# Side-chain replacements in a minibinder against a Paenibacillus DUF4352 protein

The target was a DUF4352 domain-containing protein from Paenibacillus.

Target sequence: MSGRLMTLNMLLLFLLTSCSAWSGGENTERPPVTVLADGSEIPATVRTADDGESDQEDRQAQYRVLMEQIEEADIPYIRLGETVEIHLGEENRAHYELTDVILLPDGSYKYKMPDNGPETVMISEGSGSFELGMNPAAFLSSNTADYEPGATVRGFRLSGLSGGAQQEIFFVLRTDAGSIGPSL

Starting binder: GTLKIILKVIINKVADDGKGVEEIELIFEIEEDIEKSKESPERRERRYKKMGRDIAKKYGLADDVLIYYDPETNILNINESEESAKKRRR

Here is the predicted structure of the unmutated complex.
């Protein structure tokens, strides 16, 4: 039975070189991917695969895992205009593709977004950042509760190559639908 | 009950060389519970126009672009004039 567990996780463990990380008293061999905003760490998950990018079903599953790990009240609230920092380590120099969706509480997409070229984030010396802007789809809601501060749940995906394998970083945050306007 | 709604947003941006107009089309699918008289047509138009101004800002357009919503086709138009295009080049 232990052989099946070892086989099931072999590719992931090989990629992480986890033998070194798990043989000592240390819990981790290298720092994990870190996402920061307003001085707070934003919980993130990392997917690495040689066979390319996740499909939409896989992506929603990643957001669901994050939403289940984070109670709604504990999802970080980040105001529009704040800088989101991403730290991947020292070895990455690449443009990462950033996608940005509005989520339901179960981690599924609230709306189908147009496929109009994602934004890019330049990772240099293992770090990059972007400014948290509005997602115009937030104004598609006819529910006034969705316009309360922090009521919009955003799912982000950063995608790029790391060591020849596809790396995808998923994180969630709460924010405002838009700047407070007089006519909403 | 949910209702599936298609909102099309058409952005007509003056080309960077000043010759002609680039058309950008965004299509949103919306699934929401619809109850009778929950939102007036006037309130929906205001929301969509606000979204249009935010989209225009995201595409680097000036704050005086013309925004027009057609409720019969459910199309939101964002139209840049030559005057507006000059402002974004300032």
């Amino acid at each position: 039975m232990s052989g099946r567990l070892m086989t099931l996780n072999m590719l992931l463990l090989f990629l992480l070189t986890s033998c070194s990380a798990w043989s000592g008293g240390e819990n981790t061999e290298r720092p994990p991917v870190t996402v920061l905003a307003d001085g707070s760490e934003i919980p993130a998950t990392v997917r690495t695969a040689d066979d390319g990018e996740s499909d939409q079903e896989d992506r929603q599953a990643q957001y669901r895992v994050l939403m289940e790990q984070i109670e709604e009240a504990d999802i970080p609230y980040i105001r529009l205009g704040e800088t989101v920092e991403i730290h991947l380590g020292e070895e990455n120099r690449a443009h990462y593709e950033l996608t940005d969706v509005i989520l339901l509480p179960d981690g599924s997409y609230k709306y189908k977004m147009p496929d109009n070229g994602p934004e890019t984030v330049m990772i240099s010396e293992g770090s990059g950042s972007f400014e948290l802007g509005m997602n115009p789809a937030a104004f598609l809601s006819s529910n006034t509760a969705d316009y309360e501060p922090g009521a919009t749940v955003r799912g982000f995906r950063l995608s790029g190559l790391s060591g020849g394998a596809q790396q995808e970083i998923f994180f969630v945050l709460r924010t405002d639908a838009g700047s407070i306007g007089p006519s909403l | 009950g949910t209702l599936k709604i298609i909102l099309k947003v058409i952005i007509n941006k003056v080309a960077d060389d000043g010759k002609g107009v680039e058309e950008i089309e965004l299509i949103f699918e919306i699934e929401e519970d619809i109850e009778k008289s929950k939102e007036s047509p006037e309130r929906r138009e205001r929301r969509y126009k606000k979204m249009g101004r935010d989209i225009a800002k995201k595409y680097g357009l000036a704050d005086d672009v013309l925004i027009y919503y057609d409720p019969e086709t459910n199309i939101l138009n964002i139209n840049e004039s030559e005057e507006s295009a000059k402002k974004r080049r300032r």

All structures and outcomes described here were computed, and none was tested experimentally.

## 1. F28Y

F28Y, in the binder's second strand, was predicted to favor complex formation strongly. Phe28 had rested against the target's Met113, Pro114, Ala137 and Leu140, and Tyr28 kept the same neighbors. Tyrosine preserves the ring and adds a hydroxyl, which might suit a partly exposed site, but no new contact explained so large a gain. This mutant became the reference, the design against which the next was judged.

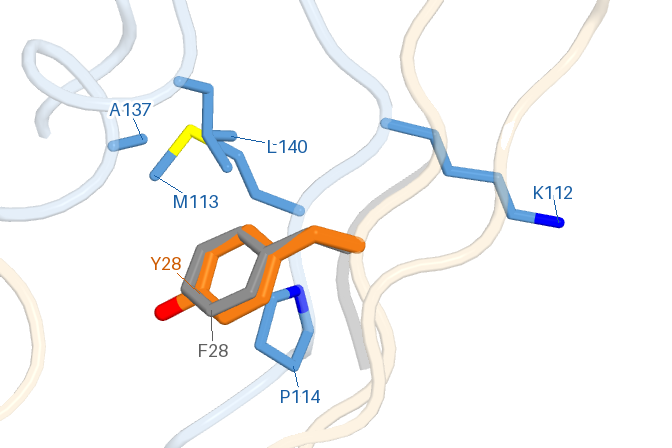
F28Y beside target Met113, Pro114, Ala137 and Leu140, with the old side chain in gray, the new one in orange and target residues in blue. Dashes in these pictures mark polar contacts in a single prediction; the text follows the consensus of the predictions, so the two can differ.

## 2. M51F

The M51F mutant was expected to bind far less avidly than the reference. Met51, in the binder's first helix, had lain against target Pro136 and Leu140. Phe51 kept both and reached Ala137, but binder Tyr28 lost that same alanine, and the salt bridge from binder Glu29 to target Lys112 disappeared. A rigid ring may have fitted this hydrophobic patch less well than flexible methionine. Met51 was kept.

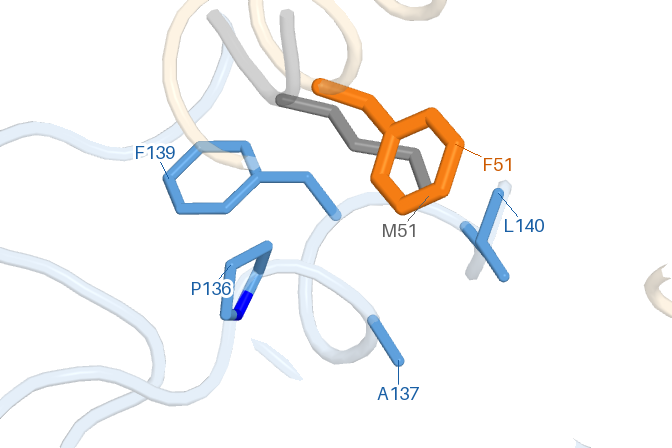
M51F with target Pro136, Ala137, Phe139 and Leu140.

## 3. L26N and R47Y

With L26N and R47Y, predicted affinity fell sharply. In the reference, binder Leu26 on the second strand touched target Pro114, while Arg47 on the helix hydrogen-bonded to the target backbone at Phe139, Leu140 and Ser141. The mutant could not be placed reliably on the target. Tyrosine cannot reproduce arginine's array of hydrogen-bond donors, a plausible cause, although losing the leucine may also have mattered. Neither replacement was retained.

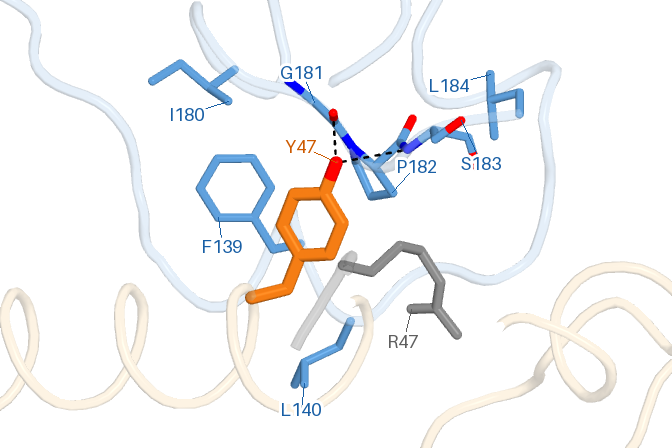
R47Y with target Phe139, Leu140 and the stretch from Ile180 to Leu184.

## 4. D54E and Y59K

Together, D54E and Y59K likely favored complex formation. Both lay in the binder's first helix. Glu54 stayed against target Met134 and Pro136 but gave up aspartate's contact with Phe139. Lys59 had no stable partner, whereas Tyr59 had hydrogen-bonded to target Asn116, and binder Glu29 lost its salt bridge. These losses did not explain the gain; perhaps the new residues, both good helix formers, steadied the helix. The pair entered the reference.

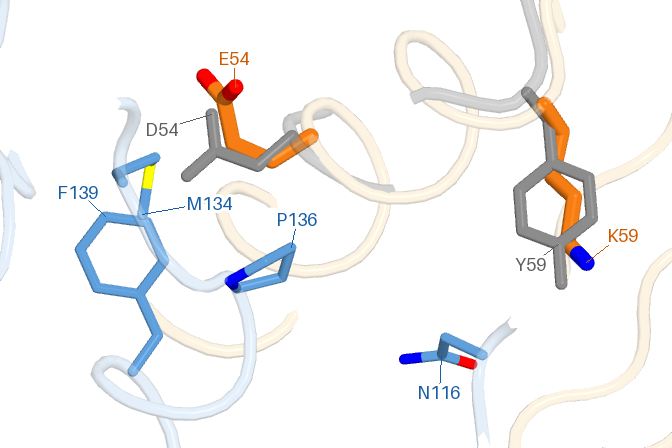
D54E and Y59K with target Asn116, Met134, Pro136 and Phe139.

## 5. M51F

On this updated background, the M51F mutant was predicted to bind less avidly than the reference. The ring again reached target Ala137 and held Pro136 and Leu140, but it lacked methionine's contact with Phe139. Phenylalanine had now done worse in two settings, suggesting that shape mattered here as well as hydrophobicity. The reference stood.

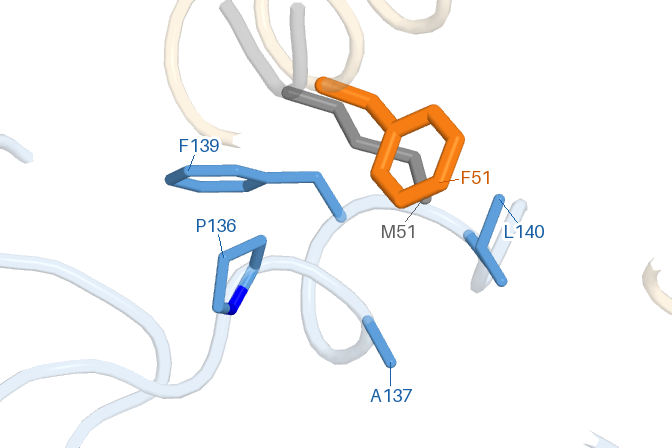
M51F among target Pro136, Ala137, Phe139 and Leu140.

## 6. R46Y and K50L

When R46Y and K50L were introduced into the helix, computed affinity increased. Binder Arg46 had touched target Ile180 and hydrogen-bonded to the backbone of Ser183; Tyr46 both leaned on Ile180 and bonded to its backbone. Binder Leu50 kept lysine's contact with target Phe139 and added Ile180, and the salt bridge from binder Glu29 returned.

Exchanging charged, mobile side chains for more hydrophobic ones probably suited this nonpolar surface, though neither replacement could be credited alone. Both were carried into the new reference.

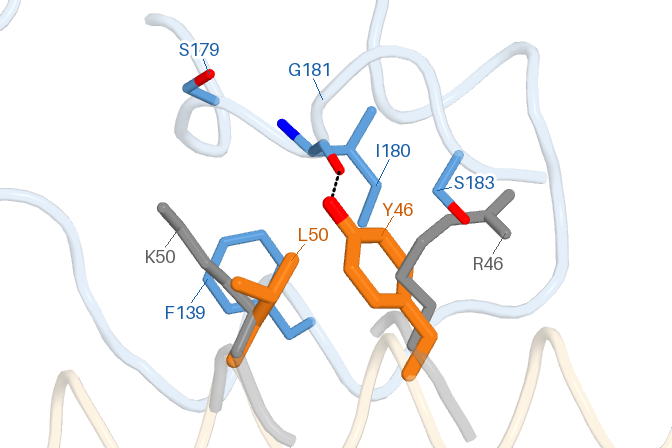
R46Y and K50L near target Phe139, Ile180 and Ser183.

## 7. Y46N and M51F

The combination of Y46N and M51F likely disfavored complex formation. Binder Asn46, apparently too short to reach target Ile180, made no lasting contact, and Phe51 again traded target Phe139 for Ala137. Elsewhere, binder Arg47 left target Ile180, binder Ile30 left target Tyr111, and binder Glu29 lost its salt bridge. Since M51F was unfavorable by itself, the cost of Y46N remained uncertain. Both were set aside.

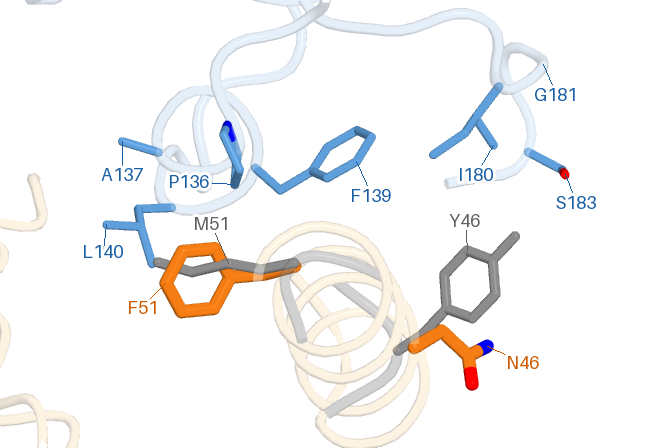
Y46N and M51F with target Pro136, Ala137, Phe139, Leu140 and Ile180.

## 8. L50G and M51L

The mutant carrying L50G and M51L was expected to bind less avidly than the reference. Without a side chain, binder Gly50 lost target Ile180 and only grazed Phe139. Binder Leu51 held target Pro136 and Phe139 but missed Leu140, which the longer methionine had reached. The backbone hydrogen bond from binder Glu29 to target Lys112 also went, as did the contact of binder Arg43 with target Leu184. Thinner packing and a helix loosened by glycine could both have contributed, and the reference was unchanged.

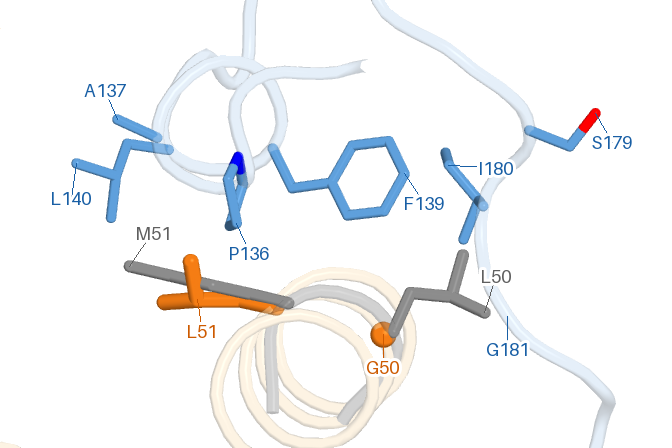
L50G and M51L facing target Pro136, Phe139, Leu140 and Ile180.

## 9. Y48M and M51N

With Y48M and M51N, modelled affinity dropped steeply. On the binder helix, Met48 settled against target Leu140, which Tyr48 had only brushed, but Asn51 merely skimmed the Pro136, Phe139 and Leu140 surface that methionine had covered. Binder Ser37 gained a hydrogen bond to target Ser142, while binder Arg47 lost target Ile180. A short polar amide facing a hydrophobic patch seemed the likelier cause, although it was not tested alone. Neither replacement was kept.

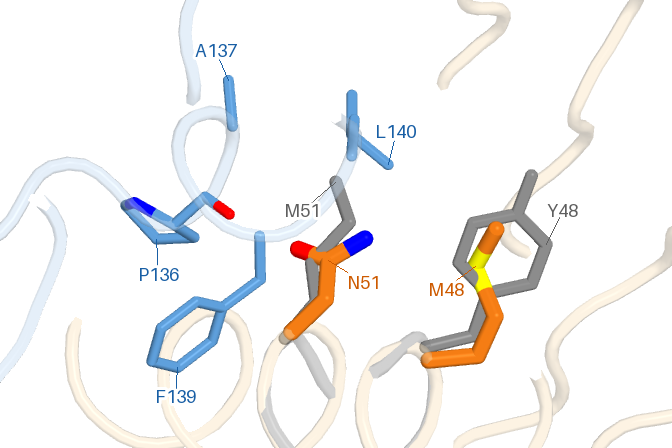
Y48M and M51N with target Pro136, Ala137, Phe139 and Leu140.

## 10. I55L and K59Y

I55L with K59Y likely left complex formation about the same. Binder Leu55 sat on target Pro136 as isoleucine had, a conservative exchange within the helix. Restoring Tyr59 did not restore its earlier hydrogen bond to target Asn116. Binder Lys58 lost its salt bridge to target Glu119 and its contact with Pro136 at no evident net cost, suggesting that neither was essential. The reference stayed in place.

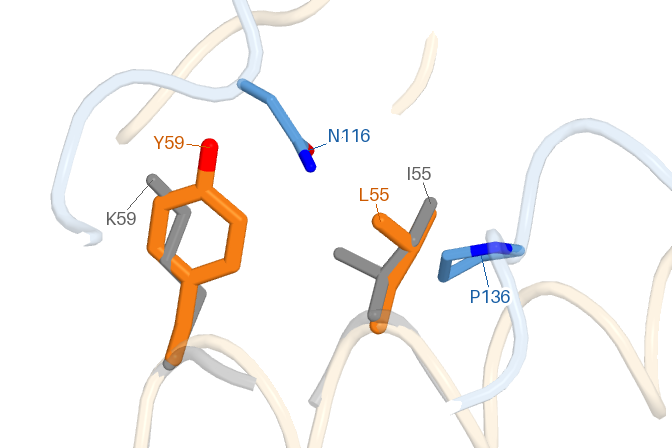
I55L and K59Y near target Asn116 and Pro136.

## 11. R43Y and L50S

The R43Y and L50S mutant was predicted to bind much as the reference did. In the binder helix, Arg43 had lain against target Leu184, whereas Tyr43 only glanced off Ile180. Binder Ser50 kept target Phe139 but lost Ile180. Binder Arg47 added packing against Phe139, and binder Glu39 parted from target Ser142. Leucine was thus apparently dispensable at position 50, at least alongside Tyr43, perhaps because Arg47 compensated. The pair was not adopted.

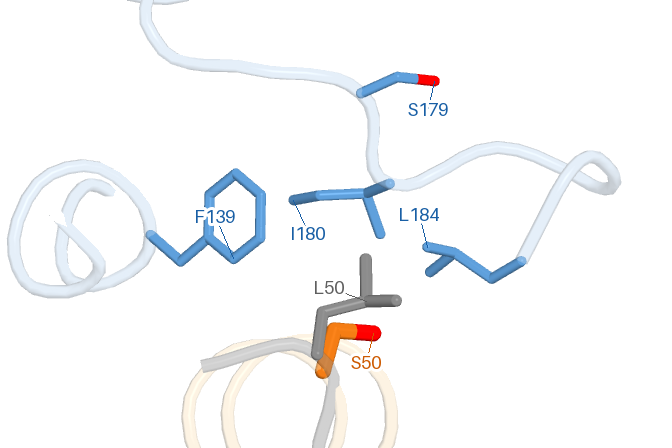
L50S with target Phe139, Ser179, Ile180 and Leu184.

## 12. E54V

After E54V, predicted affinity stayed about level. Binder Val54 touched target Met134 and Pro136 just as glutamate had, which suggested that this helix position did not need a negative charge. Binder Lys58 gained a hydrogen bond to the backbone of target Met134, while binder Arg47 lost contact with target Ile180. The reference retained Glu54.

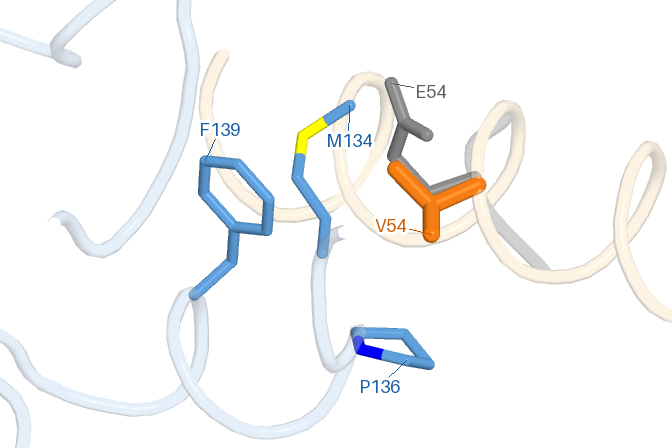
E54V beside target Met134, Pro136 and Phe139.

## 13. E29P and K59L

E29P and K59L together likely had little effect on complex formation. On the binder's second strand, Glu29 had made a salt bridge and a backbone-to-backbone hydrogen bond with target Lys112. Proline, having neither a charge nor an amide hydrogen, kept only the packing. Binder Leu59 found no consistent partner, Ile30 lost target Tyr111, and Tyr46 lost its hydrogen bond to target Ile180. The contacts did not show why these losses were tolerated. Neither replacement went forward.

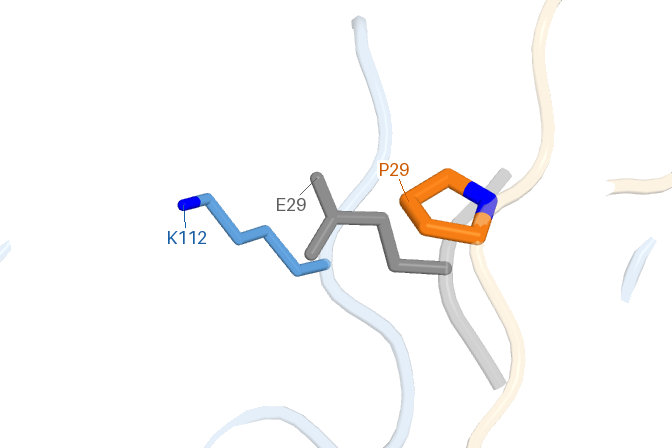
E29P next to target Lys112.

## 14. Y28M and L50F

The mutant with Y28M and L50F was expected to bind less avidly than the reference. Binder Met28 retained target Leu140 but lost Met113 and Pro114, plausibly because it lacked a flat ring to lay against them. Binder Phe50 held target Phe139 while exchanging Ile180 for Met134, and binder Tyr46 also let go of Ile180.

The salt bridge from binder Glu29 broke, and new hydrogen bonds from binder Ser37 and Arg43, to target Ser142 and the Leu184 backbone respectively, apparently did not make up the difference. Either replacement could have been responsible, and both were dropped.

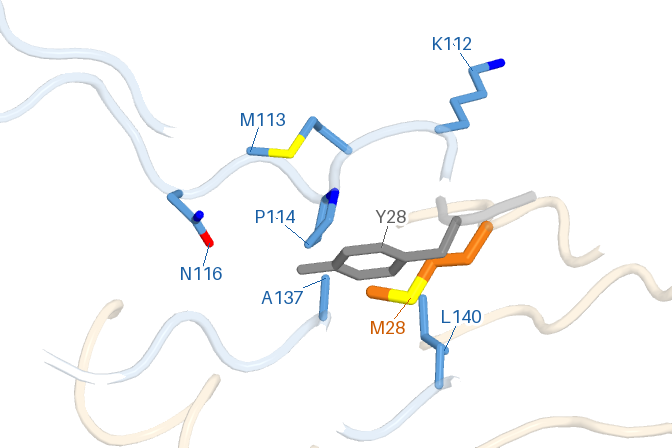
Y28M with target Met113, Pro114, Ala137 and Leu140.

## 15. K36N

With K36N, computed affinity was essentially unchanged. Lys36, in a binder loop, had no persistent contact with the target, while Asn36 lay against target Ser142 and Asn143. A small amide is compatible with such polar neighbors, but contacts from a loop may return little more than they cost in lost mobility and hydration. The reference was kept.

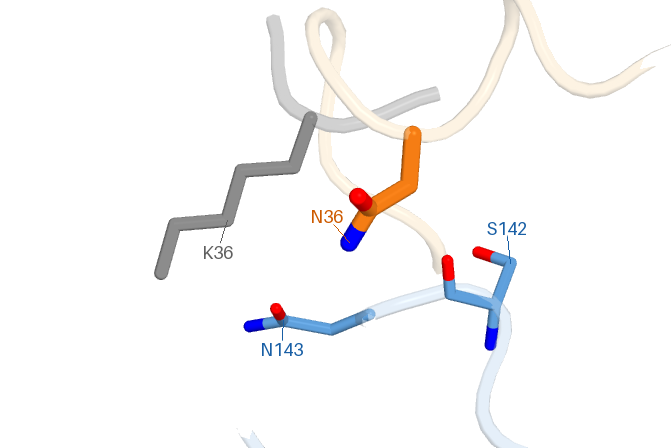
K36N near target Ser142 and Asn143.

## 16. M51E and K58I

M51E with K58I was predicted to disfavor complex formation strongly. No reliable binding arrangement emerged, so the new contacts could not be read. Binder Met51 had covered target Pro136, Phe139 and Leu140, where burying a carboxylate would be costly. Isoleucine could not keep the salt bridge from binder Lys58 to target Glu119, but mutant 10 had tolerated that loss, making M51E the stronger suspect. Both replacements were rejected.

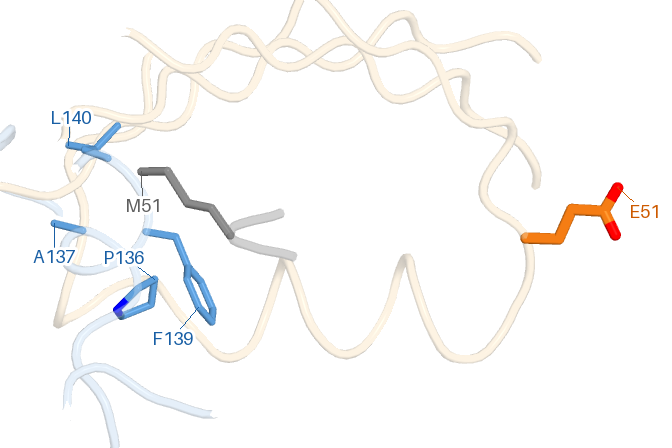
M51E, with the mutant laid onto the reference's pose, beside target Pro136, Ala137, Phe139 and Leu140.

## The best design and what the predictions favored

Mutant 6 was the best overall. It carried F28Y, R46Y, K50L, D54E and Y59K, and was predicted to bind far better than the starting design.

Final binder: GTLKIILKVIINKVADDGKGVEEIELIYEIEEDIEKSKESPERREYRYKLMGREIAKKKGLADDVLIYYDPETNILNINESEESAKKRRR

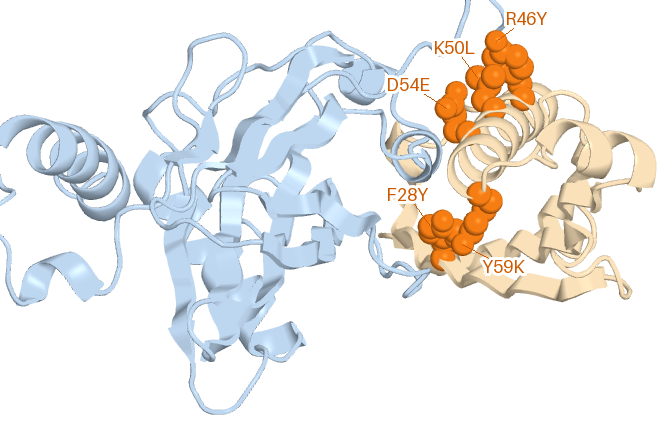
The whole final complex, with the target in pale blue, the binder in pale orange and side chains that differ from the start as orange spheres.

The predictions favored a binder whose strand and helix together covered the target's hydrophobic surface around Pro136, Phe139 and Leu140. On the strand, position 28 did best as tyrosine, spanning target Met113, Pro114 and Leu140, and this was the only gain traced to a single replacement. Binder Leu26 and Ile30 supplied nonpolar packing on either side. On the helix, position 51 did best as flexible, hydrophobic methionine, and Arg47 appeared worth preserving for its hydrogen bonds to the target backbone.

Around that core, the predictions favored binder Tyr46 with Leu50 against target Ile180 and Phe139, and binder Glu54 with Lys59, each supported only as a pair. Binder positions 29, 36, 43, 54, 55 and 59 accepted other side chains with little net change, and position 50 accepted serine in one combination.

The predictions argued most clearly against phenylalanine at binder position 51. On the less direct evidence of paired replacements, they also discouraged leucine, asparagine or glutamate there, glycine or phenylalanine at 50, removing the ring at 28, and giving up Leu26 and Arg47 together.